# Editing a nanobody against an ADF-H domain-containing protein

Our target was an ADF-H domain-containing protein: MADVSDPSIAEAYLDVRNDKSETNWLLLDYESDRSDKLKLTQTGTGGLKELQEHLDDGKASFAYVRVTFSNDEQSTREKFALVVWIGPDCKVMRRAKVSVHTADVKNVLRVYSIEVAAREKDDLREEPIILRMRKAGGASYDGI

We started from this nanobody: EVQLVESGGGLVQAGGSLRLSCVASGITIDDYLLAWYRQPPGNERDWVATIYKENIRYADSVKGRFTVSRDNAKNTLYLQMNSLEPEDTATYYCWDAFNDIWGQGTLVTVSS

Nothing here was measured in an experiment; the structures and binding effects are all computed predictions.

## The binding loops and the target's helices

The first mutant changed Y to S at position 32, Y to F at position 52 and D to N at position 100, numbering sequentially along each chain. Binder Y32 had grazed target R110, Y52 had rested on V4 and hydrogen-bonded to N107, and D100 had touched L14.

The combination was predicted to be tolerated, and the starting design remained our reference, the best so far. S32 made no lasting contact, F52 lay against target V4 and N107, and N100 still met L14, while binder W95 lost its contact with E11. Similar shapes at 52 and 100 may have cushioned the change.

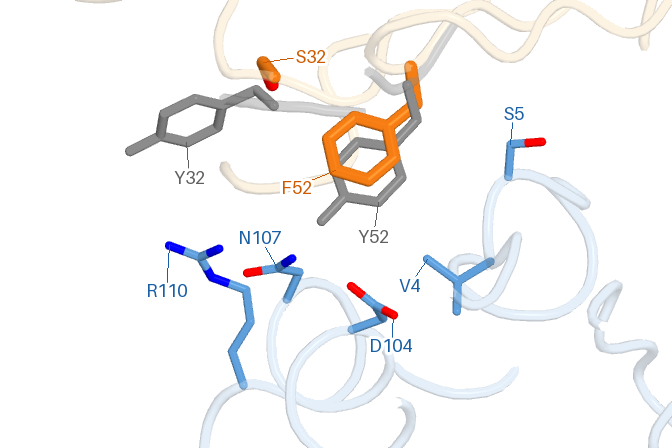
Y to F at position 52 and Y to S at position 32, old side chains gray and new orange, with target V4, N107 and R110 in blue. Here and below, any dashes link polar atoms that lie close in one sampled model; the text counts only contacts that most of the models share.

Next came T to V at position 50, W to R at position 95 and A to L at position 97. T50 had contacted target S5, W95 had covered A10 and E11, and A97 had only brushed A10 and L14.

Predicted affinity was much higher, and this mutant became the reference. R95 formed a salt bridge with target E11, V50 met P7, and L97 settled against P7 and A10. Pairing a charge and covering a nonpolar patch could both have helped, but we cannot divide the credit from this mutant.

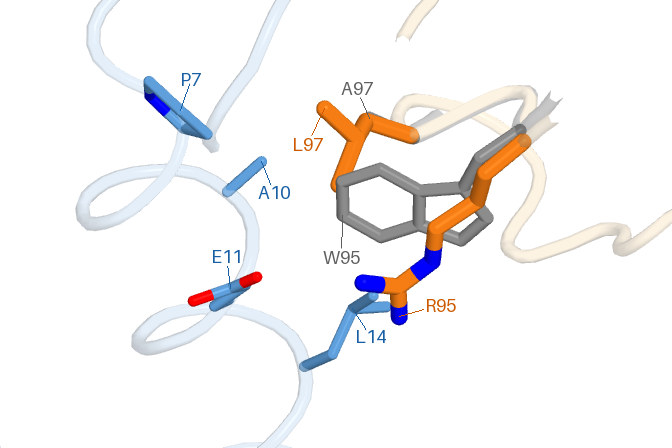
W to R at position 95 and A to L at position 97, with target P7, A10, E11 and L14.

## CDR2 and the target's N-terminal loop

We returned to the tyrosine beside target V4 and N107, with Y to N at position 52. This was predicted to be strongly damaging. N52 only skimmed target S5, although binder R57 gained a salt bridge to D6. Recall that phenylalanine had been tolerated alongside other edits: the ring probably mattered more than the hydroxyl.

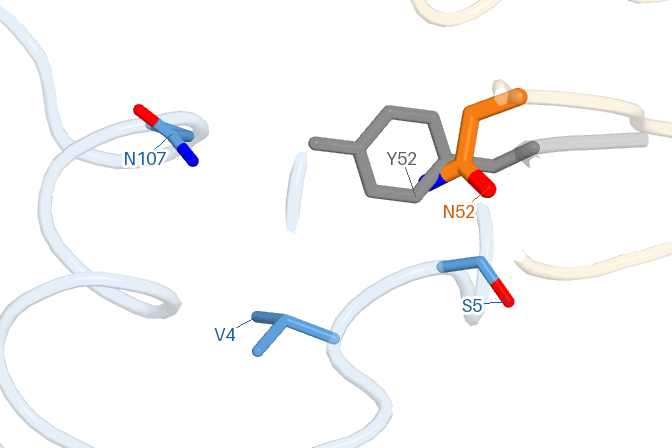
Y to N at position 52, with target V4, S5 and N107.

Then came R to K at position 57. The arginine had formed salt bridges with target D3 and E31, hydrogen-bonded to S5, and lain along S5 and D6.

The mutant was inferior by the score. Lysine kept only the bridge to D3 and sat near the target's positively charged K37. Charge alone apparently could not replace arginine's broad guanidinium group, which can engage several partners at once.

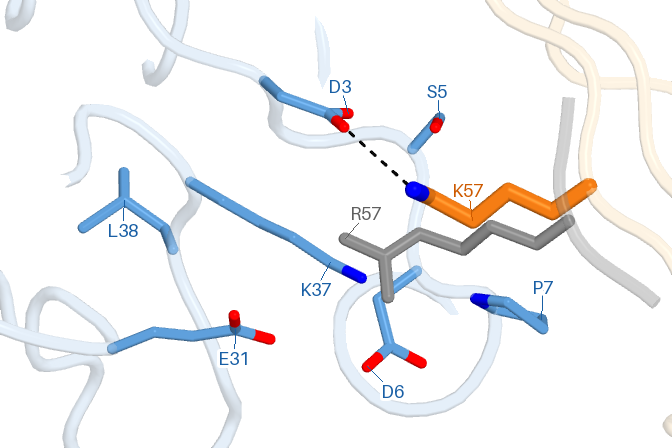
R to K at position 57, with target D3, S5, D6, E31 and K37.

The following mutant combined R to Y at position 57, R to Q at position 95 and F to V at position 98. R57 had paired with target D3 and E31, and R95 with E11, while F98 had leaned on N107, V108 and R110.

It proved far inferior by the score, and could not be placed reliably on the target. Losing both positive charges opposite acidic residues is a plausible cause, though no edit was isolated.

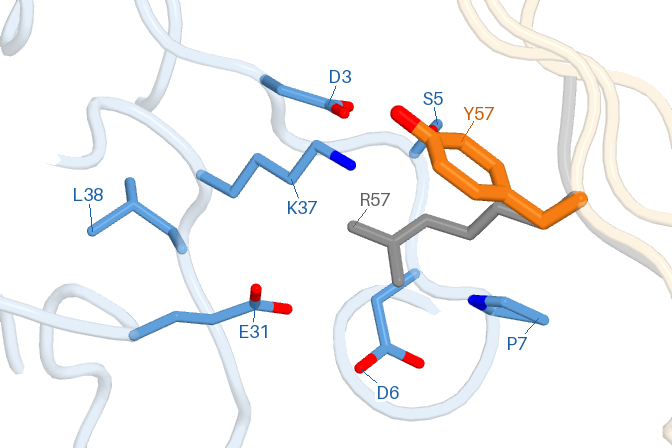
R to Y at position 57, laid onto the earlier design's pose, with target D3, D6 and E31.

## CDR3 and the helical surface

What about R to P at position 95, where arginine had paired with target E11? Predicted affinity was far lower, with no dependable binding arrangement. Proline cannot form that salt bridge, and its ring may also have strained the backbone.

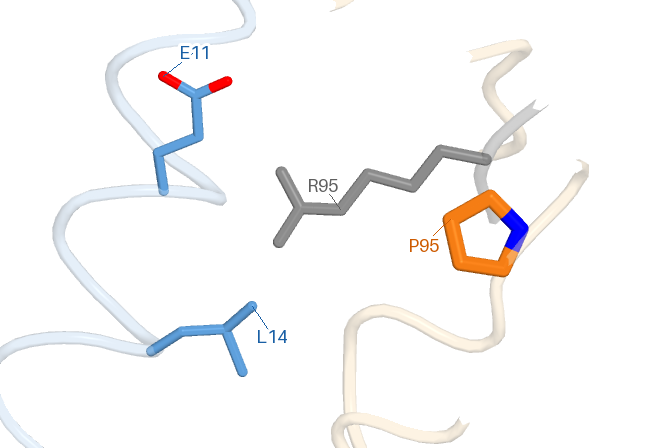
R to P at position 95, with target E11 and L14.

Further along the loop, F to L at position 98 replaced the ring that had met target N107, V108 and R110. The edit was predicted to be advantageous and joined the reference.

L98 kept contact with target V108 and R110, while binder Y52 lost its V4 contact and its hydrogen bond to N107. A smaller hydrophobic group may have fitted more comfortably, but the contacts alone did not explain the gain.

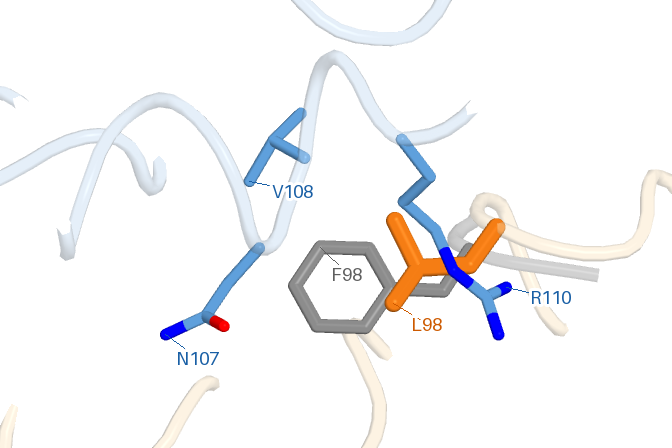
F to L at position 98, with target N107, V108 and R110.

The partner of target E11 changed again with R to M at position 95. By the score, this mutant was greatly inferior. Methionine made only glancing contact with target L14. It is long and flexible but uncharged, which suggests that reach alone was insufficient.

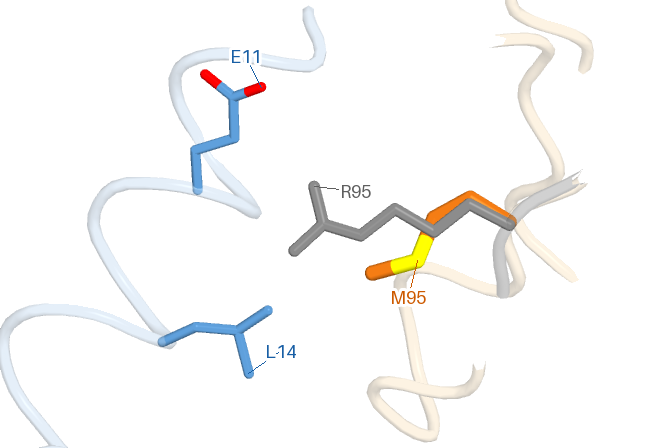
R to M at position 95, with target E11 and L14.

## CDR1 and the neighbouring contact loops

In CDR1, I to V at position 29 shortened a residue that had no persistent contact with the target. Predicted affinity was higher, so we carried the valine into the reference. It made no lasting contact either, but binder R57 gained a salt bridge to target D6. The effect may have been indirect, perhaps through loop packing.

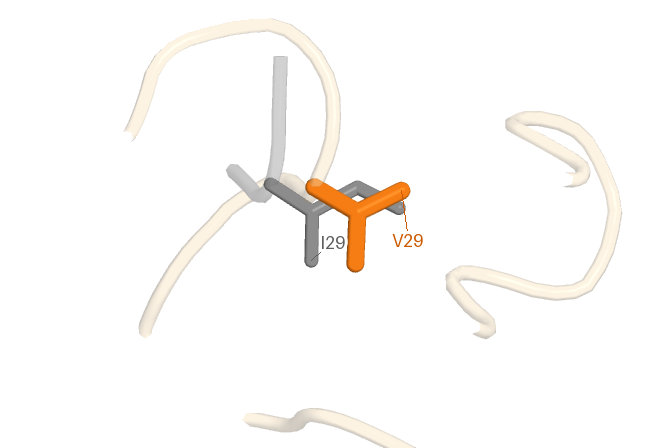
I to V at position 29, with no target residue close enough to draw.

Another mutant brought together E to W at position 54, R to T at position 57 and L to H at position 97. E54 had just reached target M1, R57 had bridged to D3, D6 and E31, and L97 had covered P7 and A10.

Together they were predicted to be severely damaging, and no trustworthy complex emerged. Removing salt bridges and putting a polar ring at a nonpolar patch could each have contributed.

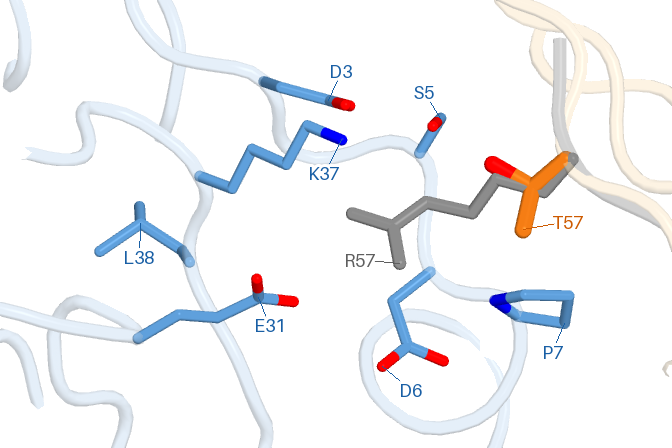
R to T at position 57, laid onto the earlier design's pose, with target D3, D6 and E31.

The leucine against target P7 and A10 then changed alone, with L to Y at position 97. Much lower predicted affinity followed, and the binder's placement was uncertain. Tyrosine may simply have been too bulky for this spot on the helix.

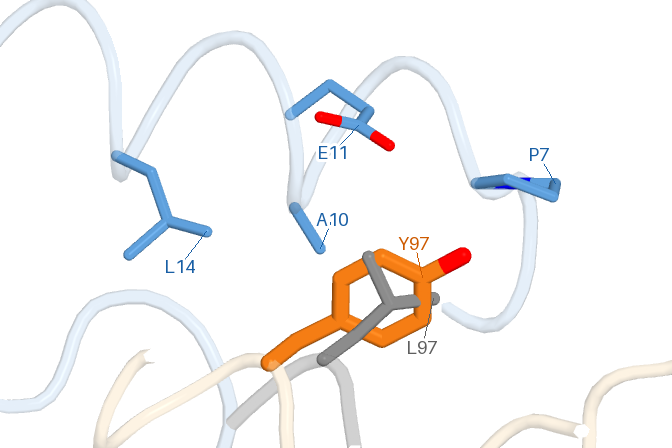
L to Y at position 97, with target P7, A10, E11 and L14.

Back in CDR1, Y to I at position 32 altered a residue with no stable target contact in the reference. This edit was predicted to be damaging. Isoleucine made none either, so the contacts offered no explanation. Serine had been tolerated here in combination, so we cannot conclude that a ring was required.

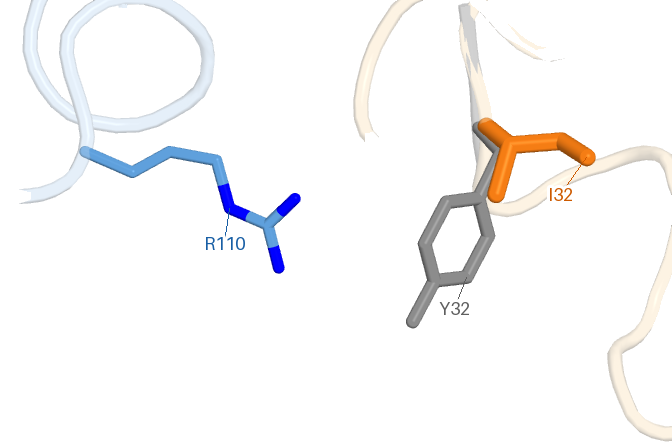
Y to I at position 32, with target R110.

Nearby, D to S at position 30 removed a charge that had not steadily engaged the target. Predicted affinity was about the same, and the reference kept D30. Serine also found no partner. Binder Y52 traded target V108 for V4, and R57 lost its bridge to D6, apparently at little net cost.

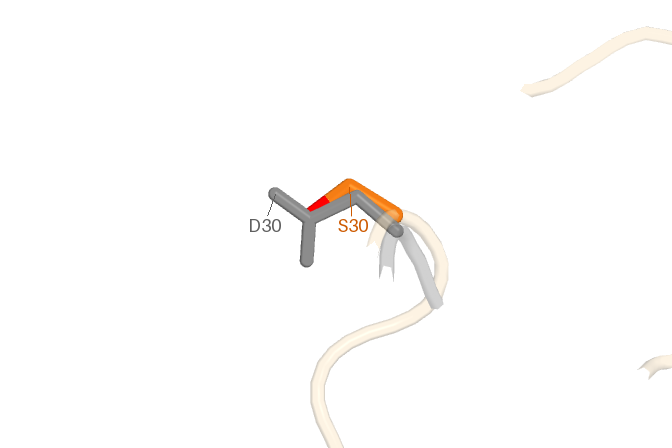
D to S at position 30, with no target residue close enough to draw.

## CDR3 and the helix around target E11

With R to K at position 95, a different positive side chain replaced the one paired with target E11. The mutant was far inferior by the score. Lysine held no consistent target contact, and binder Y52 shifted from target S5 and V108 to V4. Taken with proline and methionine, this suggests that the bridge depended on arginine's reach and shape as well as its charge.

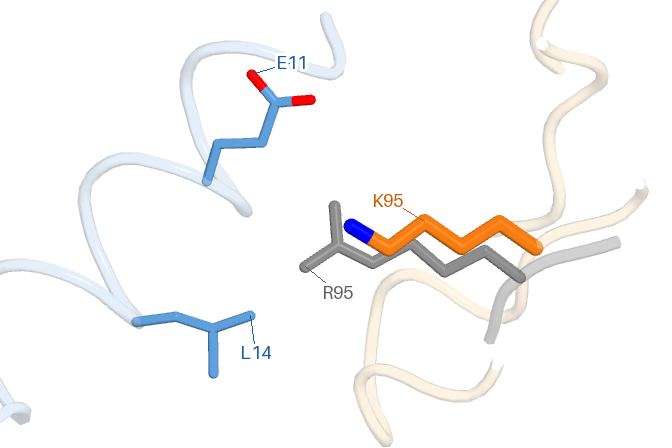
R to K at position 95, with target E11 and L14.

L to I at position 97 exchanged the residue on target P7 and A10 for its isomer. Predicted affinity came out much lower. Isoleucine still touched both, while binder L98 gained target A10 and Y13, and Y52 moved from S5 and V108 to V4. Branching nearer the backbone may have disturbed the fit, though the contacts did not clearly explain so large a loss.

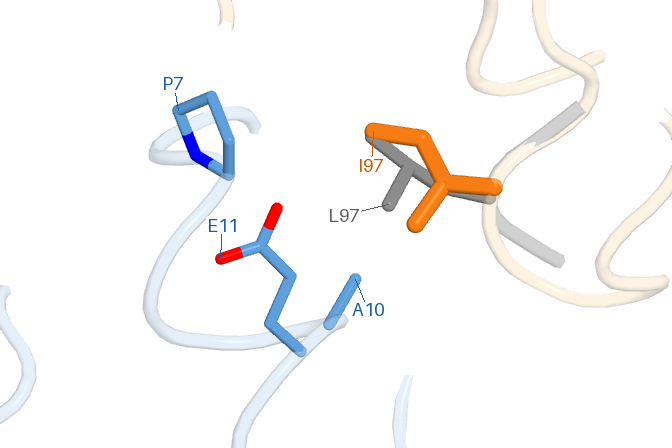
L to I at position 97, with target P7, A10 and E11.

## The whole interface

The best design carried I to V at position 29, T to V at position 50, W to R at position 95, A to L at position 97 and F to L at position 98. It was far superior to the start by the score, with a confidently predicted interface.

Its sequence was: EVQLVESGGGLVQAGGSLRLSCVASGITVDDYLLAWYRQPPGNERDWVAVIYKENIRYADSVKGRFTVSRDNAKNTLYLQMNSLEPEDTATYYCRDLLNDIWGQGTLVTVSS

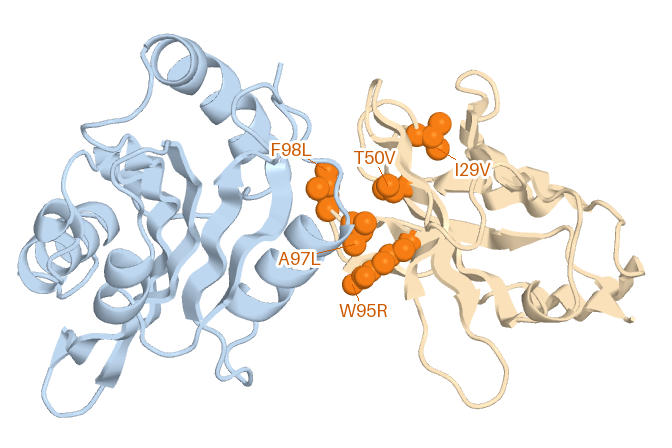
The final complex, target pale blue and binder pale orange, with side chains that differ from the start as orange spheres.

So what did this target want? The predictions favored arginine at binder position 57, facing target D3, D6 and E31, and at 95, facing E11. They favored leucine at 97 over target P7 and A10, leucine at 98 against V108 and R110, an aromatic ring at 52, and valine at 29, away from direct contact. Around these, binder V50 and W47 covered target P7, while binder Y37 and N99 hydrogen-bonded to E11 and R110, respectively.

They disfavored neutralizing R95, shrinking the ring at 52 to asparagine, and putting tyrosine at 97 or isoleucine at 32. Even conservative edits, lysine for either arginine or isoleucine for L97, lowered predicted affinity, so the exact shape of a side chain appeared to matter along with its chemical class.